Side-chain swaps in a nanobody against a putative dehydrogenase

The target is a putative dehydrogenase from Enterobacteriaceae, or possibly one domain of it: MTLHCAFIGFGKSTTRYHLPYVLNRKDTWHVAHIFRRHAKPEEQAPHYSHIHFTSDLDEVLGDPQVKLVIVCTHADSHFEYAKRALEAGKKCAG

The starting binder is a nanobody of 113 residues: QVQLQESGGGLVQAGGSLRLSCAASGNTSSSRSMGWYRQAPGKEREFVAAIFSSGYTIYADSVKGRFTISRDNAKNTVYLQMNSLKPEDTAVYYCASAYPEYWGQGTQVTVSS

This is the structural model for those sequences.
Amino acid sequence: MTLHCAFIGFGKSTTRYHLPYVLNRKDTWHVAHIFRRHAKPEEQAPHYSHIHFTSDLDEVLGDPQVKLVIVCTHADSHFEYAKRALEAGKKCAG
Amino acid sequence: QVQLQESGGGLVQAGGSLRLSCAASGNTSSSRSMGWYRQAPGKEREFVAAIFSSGYTIYADSVKGRFTISRDNAKNTVYLQMNSLKPEDTAVYYCASAYPEYWGQGTQVTVSS
């Protein structure tokens, strides 16, 4: 059974380091959602076609199947997002 | 405060279909999502499907392709269309809202082989 995870943040940390690692382990992980405040053109890349991109954090944290949230935002917002993920009952990394 | 009332449960043969309804009343403006959970005897309650105010929907893997959640905002009602039913779908089905959390009383769905 594949584990569901989600990302908060879609910057260089996500695209260069964390997301490629997780996507190479599709036998273990399913990336369900990526939250970012504003849409970016690179979201249209074919290798992201199975991922739900959203600017509504409730769509990530309100998904009961998501057990792990990976916070990849700048330090000034990281604590707030991590706190919200933990309050929603998610495990948190990043 | 929100009150939720499920209806549409019953007995159906395997391969059949049912449509559950969840009517919401009260101060529904604070809810961000509505969904369905189910609980079979002796098992933990499990997630089935949810729909968000944006129209985005999510499904448990066990029901994907068979169940469809939808909403009628004019009636404050959420529906669960259950097709290709299996005996394993037998459970009490609960309507729930999230943030804040409210639950209905449940409706029994029984799928005979």

The site combines acidic target residues (Asp58, Glu59, Asp63), neighboring Gly62, Pro64 and Gln65, and two strand histidines, His33 and His52. The nanobody meets it through its three binding loops, CDR1 to CDR3, and part of its framework. Numbering is sequential along each chain, with no antibody scheme applied.

All structures and binding effects here are computed, and however believable they seem, none has been measured. Each variant is made from and compared with the parent sequence, meaning the best design so far. Swaps are always in the binder, and target residues are identified as such.

What happens when Phe52 to Arg in CDR2 is paired with Tyr99 to Phe in CDR3?

Result: Predicted affinity is far lower. In the parent sequence, Phe52 lies against target Glu59 and Gly62, and Tyr99 meets the same glycine. The variant cannot be placed reliably. Glycine leaves backbone exposed for a ring to cover, so losing the ring at 52 may outweigh any attraction between arginine and the acidic site.

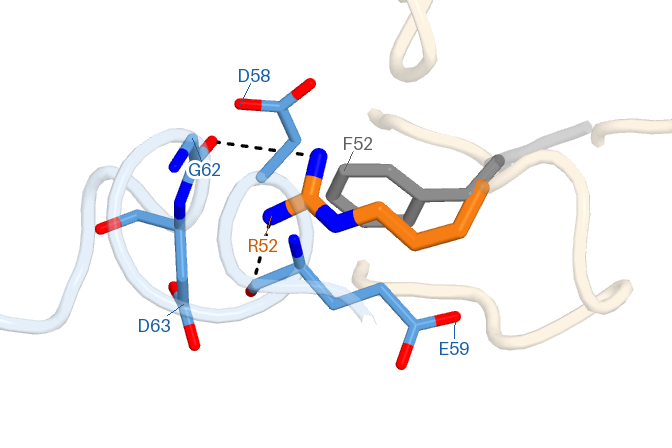
Phe52 to Arg near target Asp58, Glu59, Gly62 and Asp63, with the old side chain gray, the new one orange and target residues blue. Here and below, any dashes link polar atoms that lie close in one sampled model; the text counts only contacts that most of the models share.

How does the binder fare with Arg32 to Asn in CDR1, Ser54 to Pro in CDR2 and Tyr99 to Val?

Result: The modelled interface deteriorates sharply, leaving no dependable pose. Asparagine lacks the charge for Arg32's salt bridge to target Asp58, proline lacks the hydroxyl for Ser54's hydrogen bond to target Glu59, and valine has less reach than tyrosine. Any of these could contribute.

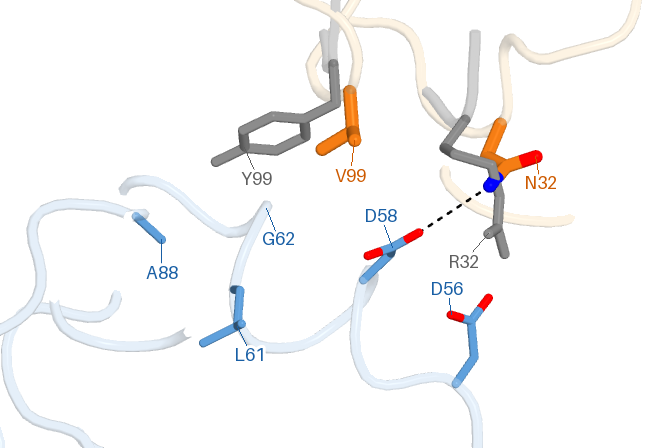
Tyr99 to Val and Arg32 to Asn, with target Asp58, Leu61 and Gly62.

What follows from Arg32 to Thr together with Ser54 to His and Tyr56 to Lys in CDR2?

Result: These swaps are predicted to weaken binding greatly. Tyr56 normally hydrogen-bonds to target His33 and His52 and rests against both, an arrangement that flexible lysine is unlikely to reproduce. The links to target Asp58 and Glu59 are also at risk, though the new pose is too uncertain to inspect.

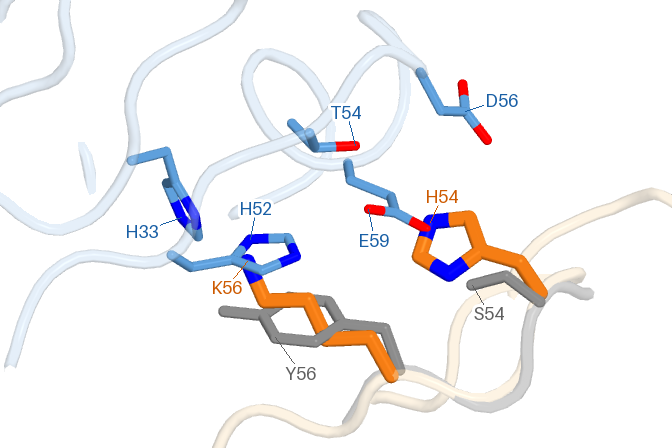
Tyr56 to Lys and Ser54 to His, laid onto the parent pose near target His33, His52 and Glu59.

What is the effect of Phe52 to His, Tyr56 to Leu and Tyr99 to Met?

Result: Predicted affinity falls steeply, and no trustworthy placement emerges. The original rings cover target His33, His52, Glu59 and Gly62. Leucine and methionine are hydrophobic but neither flat nor hydroxyl-bearing, and histidine is smaller and more polar, which suggests that generic bulk is not enough.

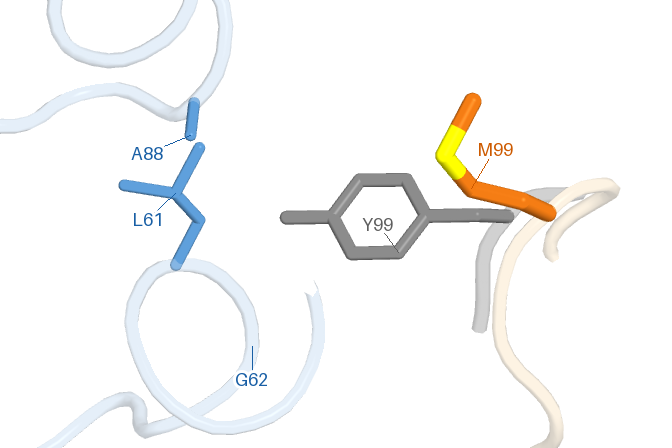
Tyr99 to Met, laid onto the parent pose beside target Leu61, Gly62 and Ala88.

How do Ser29 to Phe in CDR1 and Thr57 to Ile and Ile58 to Leu in CDR2 affect the design?

Result: The modelled interface deteriorates, and the binder's position becomes uncertain. Of the original residues, only Ile58 has a steady partner, target Asp63. The contacts do not reveal which swap is responsible.

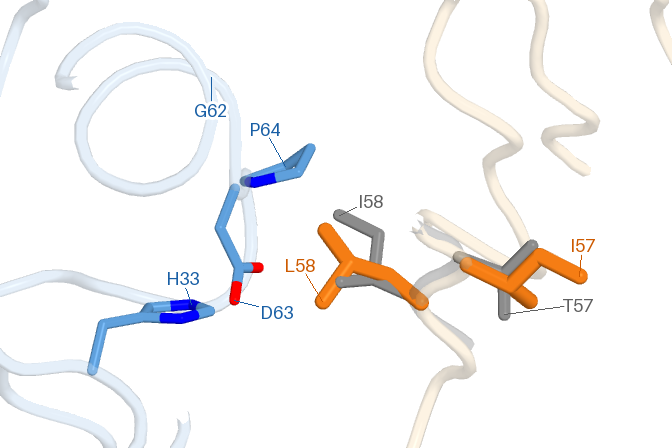
Ile58 to Leu and Thr57 to Ile, with target His33, Asp63 and Pro64.

What do Arg32 to His and Ile58 to Val do together?

Result: Predicted affinity is essentially unchanged, and the parent sequence stays. His32 still meets target Asp58, with a hydrogen bond replacing the salt bridge, while Val58 keeps the contact with target Asp63. That salt bridge therefore appears replaceable.

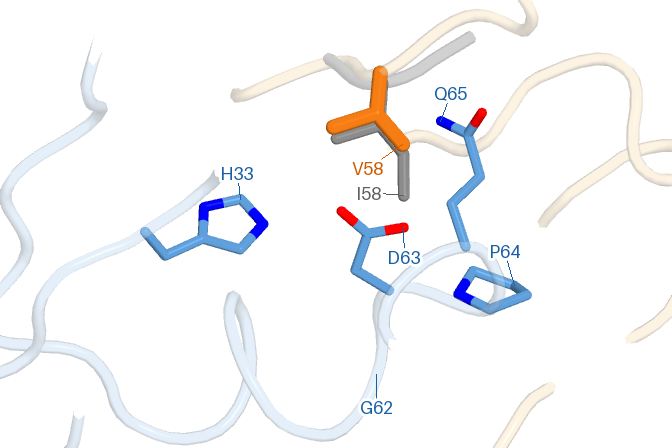
Ile58 to Val beside target Asp63, Pro64 and Gln65.

What happens when Ile58 to Leu is joined by Pro100 to Arg in CDR3?

Result: The pair is predicted to strengthen binding, and both swaps enter the parent sequence. Leu58 stays against target Asp63, while Arg100 only grazes target Gly62 and Pro64. Elsewhere, Tyr99 gains packing and a hydrogen bond with target Asp58, as Arg32 loses its hold on that residue. Removing proline may let CDR3 settle differently, although neither swap is tested alone.

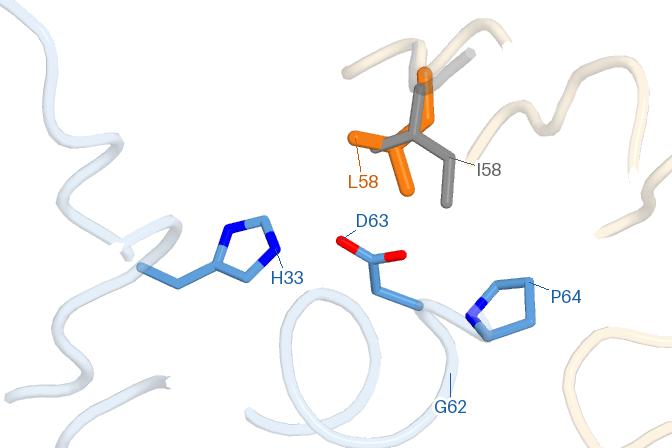
Ile58 to Leu beside target His33, Gly62, Asp63 and Pro64.

How does this parent sequence respond to Phe52 to Tyr and Tyr56 to Glu?

Result: Predicted affinity is much lower, with no reliable pose. Phe52 now sits against target Asp58, Glu59 and Gly62, where an added hydroxyl may fit poorly. Glutamate at 56 removes the ring from the target histidines and could be repelled by target Glu59.

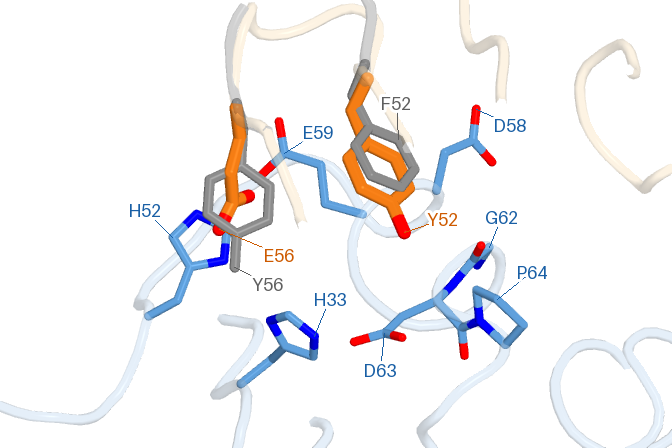
Phe52 to Tyr and Tyr56 to Glu, laid onto the parent pose near target His33, His52, Asp58 and Glu59.

What comes of Tyr56 to Asn, Leu58 to Phe and Arg100 to Tyr?

Result: The modelled interface deteriorates severely, and the new contacts cannot be read with confidence. Asparagine is probably too short to span target His33, His52 and Glu59, while phenylalanine may crowd target Asp63. Arg100 has little direct contact to lose.

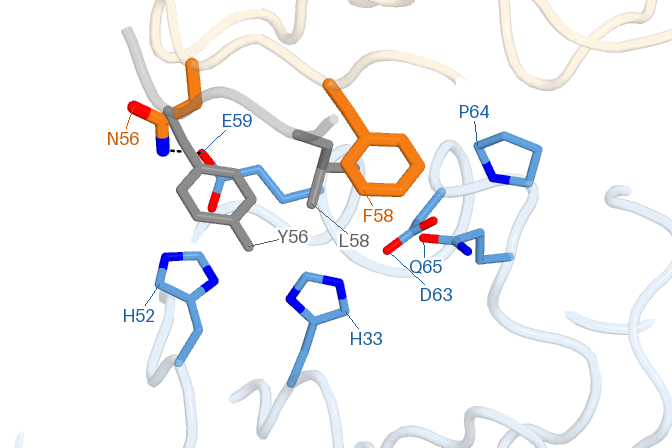
Tyr56 to Asn and Leu58 to Phe, with target His33, His52, Glu59 and Asp63.

Where do Tyr56 to His, Tyr99 to Gln and Arg100 to Thr leave the design?

Result: Binding is predicted to be far weaker, without a settled pose. Histidine keeps a ring at 56, but a smaller one. Glutamine can form hydrogen bonds, yet lacks the broad face that Tyr99 now presents to target Asp58, Leu61 and Ala88. Lost coverage at either position is a plausible cause.

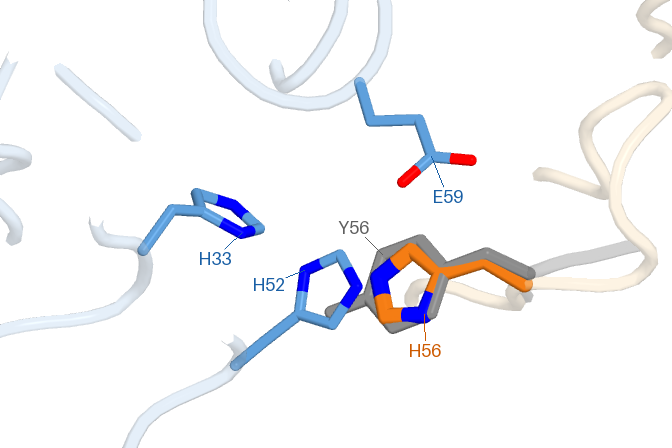
Tyr56 to His among target His33, His52 and Glu59.

What if Phe52 to Tyr is combined with Leu58 to Lys?

Result: Predicted affinity drops sharply despite new polar contacts. Lys58 forms a salt bridge with target Asp63 and hydrogen bonds with target His4 and Gln65. However, Tyr52 leaves target Asp58 and Gly62 for target His33 and His52, and Tyr56 loses target Glu59. The added bonds apparently do not compensate for the rearranged aromatic packing.

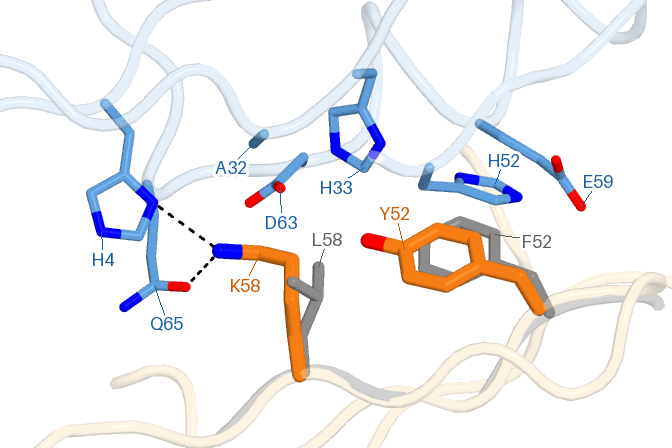
Phe52 to Tyr and Leu58 to Lys, with the old binder laid onto the new pose near target His33, His52, Asp63 and Gln65.

How does a variant with Phe52 to Trp and Leu58 to Asn compare?

Result: It is predicted to bind more weakly. Trp52 hydrogen-bonds to the backbone of target Asp58, and Asn58 to target Asp63 and Gln65. Yet position 52 no longer covers target Gly62, the leucine packing is gone, and Tyr99 loses target Ala88. Close fit again seems to matter more than extra hydrogen bonds.

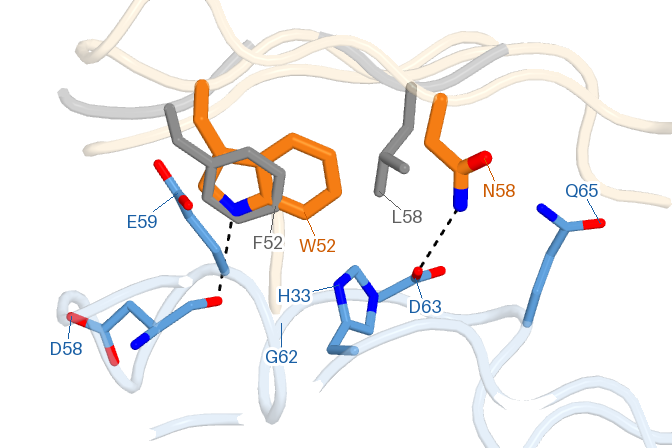
Phe52 to Trp and Leu58 to Asn, with target Asp58, Glu59, Asp63 and Gln65.

What do the neighboring CDR1 swaps Arg32 to Lys and Ser33 to Asn produce?

Result: The modelled interface improves, and both are carried forward. Neither old residue has a steady target contact in the parent sequence. Lys32 now forms a salt bridge with target Asp58, which Asn33 lightly brushes. Renewed charge pairing may help, though the two contributions cannot be separated.

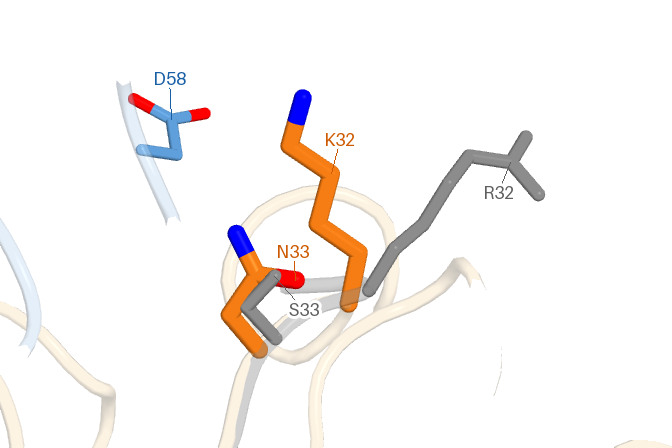
Arg32 to Lys and Ser33 to Asn beside target Asp58.

What happens with Ser54 to His and Arg100 to Leu?

Result: Predicted affinity is lower. Position 54 trades its hydrogen bond with target Glu59 for one with target Asp56, and Leu100 loses arginine's faint contact with target Pro64. Asn33 gains a hydrogen bond to target Asp58, but the Lys32 salt bridge disappears and Tyr99 leaves target Gly62 and Ala88, suggesting a disturbance that spreads across the loops.

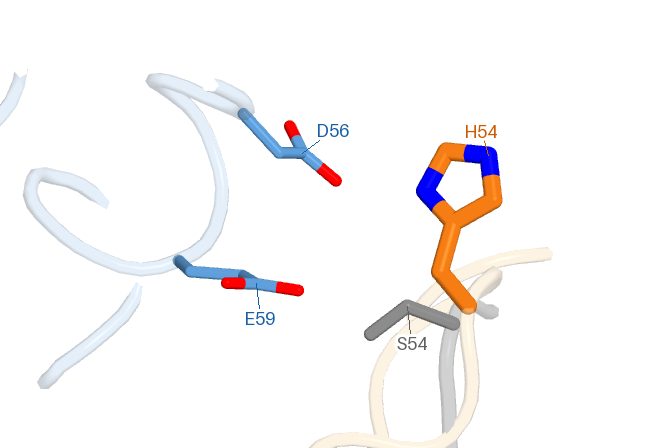
Ser54 to His with target Asp56 and Glu59.

How do Phe52 to Glu and Tyr56 to Ile change the picture?

Result: They are predicted to weaken binding drastically, and no convincing pose is found. Glutamate would bring negative charge to where Phe52 meets target Asp58 and Glu59. Isoleucine offers neither Tyr56's ring nor its hydrogen bond to target His52.

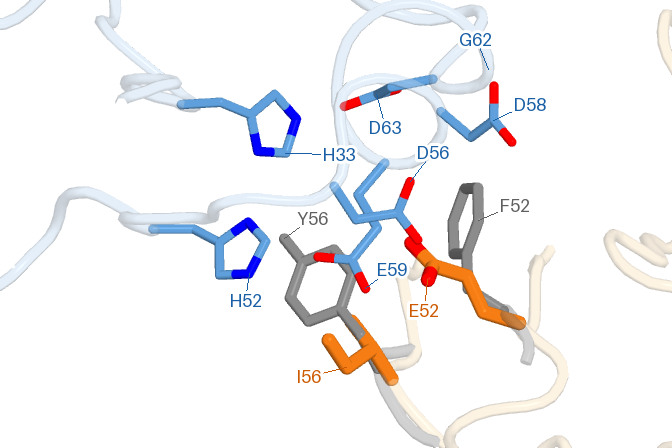
Phe52 to Glu and Tyr56 to Ile, laid onto the parent pose near target His33, His52, Asp58 and Glu59.

What follows from one swap in each loop: Ser31 to Ala, Tyr59 to Phe and Ala98 to Ile?

Result: Predicted affinity is higher, and all three join the parent sequence. Ile98 rests against target Gly62, which alanine scarcely reaches. Position 31 still has no steady partner, and position 59 still only skims target Gln65. The gain comes even though Lys32 loses its salt bridge and Phe52 leaves target Gly62. Fuller coverage of that glycine by isoleucine is a reasonable explanation, but no variant isolates it.

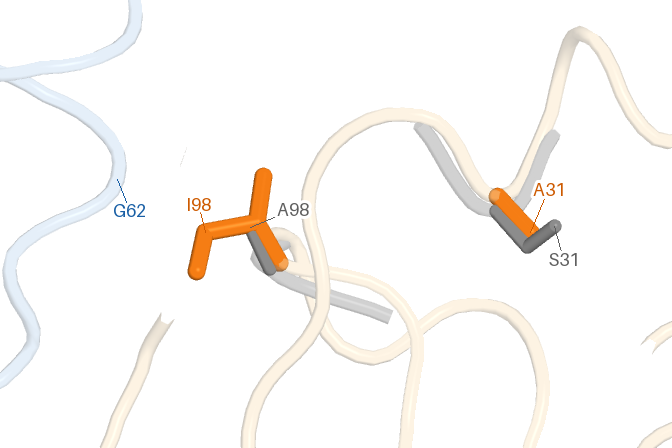
Ala98 to Ile and Ser31 to Ala, with target Gly62.

What is the outcome of Leu58 to Phe with Tyr99 to Leu?

Result: The modelled interface deteriorates greatly and has no dependable geometry. Leucine cannot supply Tyr99's hydrogen bond to target Asp58 and probably covers target Leu61 and Gly62 less well. Phenylalanine may also be too bulky beside target Asp63.

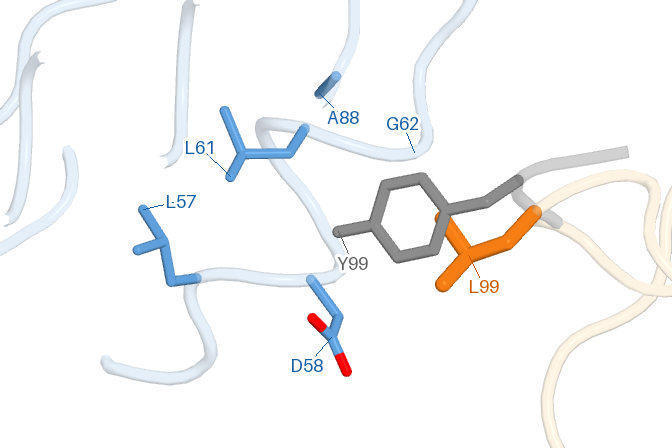
Tyr99 to Leu near target Asp58, Leu61, Gly62 and Ala88.

How does the design respond to Lys32 to Ser and Phe52 to Tyr?

Result: Predicted affinity declines. Ser32 gives up a marginal contact with target Asp58, while Tyr52 meets target Asp58 and Glu59 just as phenylalanine does. The contacts explain little, although losing a positive charge near these acids or burying a hydroxyl could carry a cost.

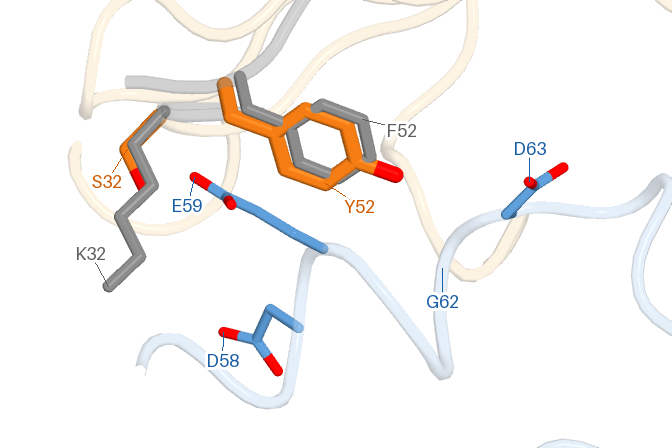
Phe52 to Tyr and Lys32 to Ser, with target Asp58, Glu59, Gly62 and Asp63.

What do Ser54 to His, Ile98 to Asn and Tyr99 to Asn do in combination?

Result: Binding is predicted to weaken greatly. Neither asparagine keeps a steady target contact, so CDR3 loses its grip on target Asp58, Leu61 and Gly62. His54 again bonds to target Asp56 in place of target Glu59. Phe52 regains target Gly62, which seems too little to make up the loss.

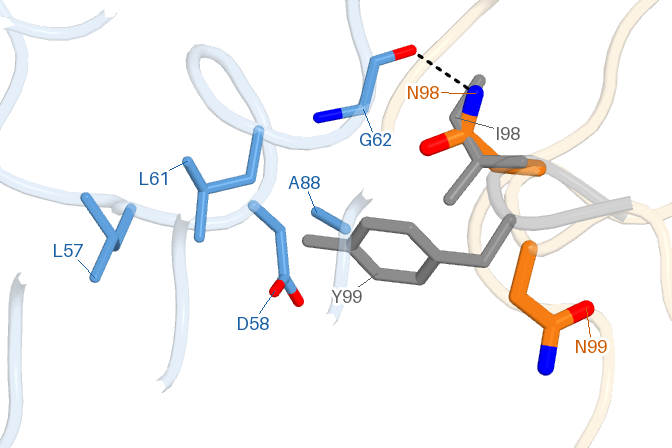
Tyr99 to Asn and Ile98 to Asn near target Asp58, Leu61 and Gly62.

The best design overall carries Ser31 to Ala, Arg32 to Lys, Ser33 to Asn, Ile58 to Leu, Tyr59 to Phe, Ala98 to Ile and Pro100 to Arg. Its interface is confidently modelled, and its predicted affinity is far higher than that of the starting binder.

Its sequence is: QVQLQESGGGLVQAGGSLRLSCAASGNTSSAKNMGWYRQAPGKEREFVAAIFSSGYTLFADSVKGRFTISRDNAKNTVYLQMNSLKPEDTAVYYCASIYREYWGQGTQVTVSS

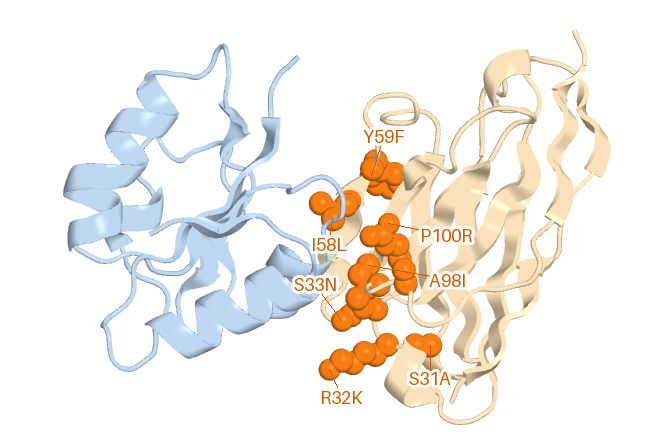
The whole final complex, with the target pale blue, the binder pale orange and side chains that differ from the start as orange spheres.

Against this target, the predictions favor a closely fitted aromatic core. Phe52 lies against target Asp58 and Glu59. Tyr56 spans target His33, His52 and Glu59 and hydrogen-bonds to target His52, while Tyr99 covers target Asp58, Leu61 and Gly62 and hydrogen-bonds to that aspartate. Every variant that alters one of these rings has lower predicted affinity, though each also contains other swaps.

Around that core, the models favor a small hydrogen-bond donor, serine, at 54 for target Glu59, an aliphatic side chain such as leucine at 58 for target Asp63, and a larger hydrophobic one, isoleucine, at 98 over target Gly62. Framework Phe47, which is never varied, rests on target Pro64 and Gln65. Lys32 and Arg100 may suit the acidic surface, but the best design has no steady salt bridge.

The predictions argue against acidic residues at 52 or 56, histidine or proline at 54, aromatic or polar residues at 58, and short polar residues at 98 and 99. They also discourage giving up established packing for additional hydrogen bonds or charge pairs.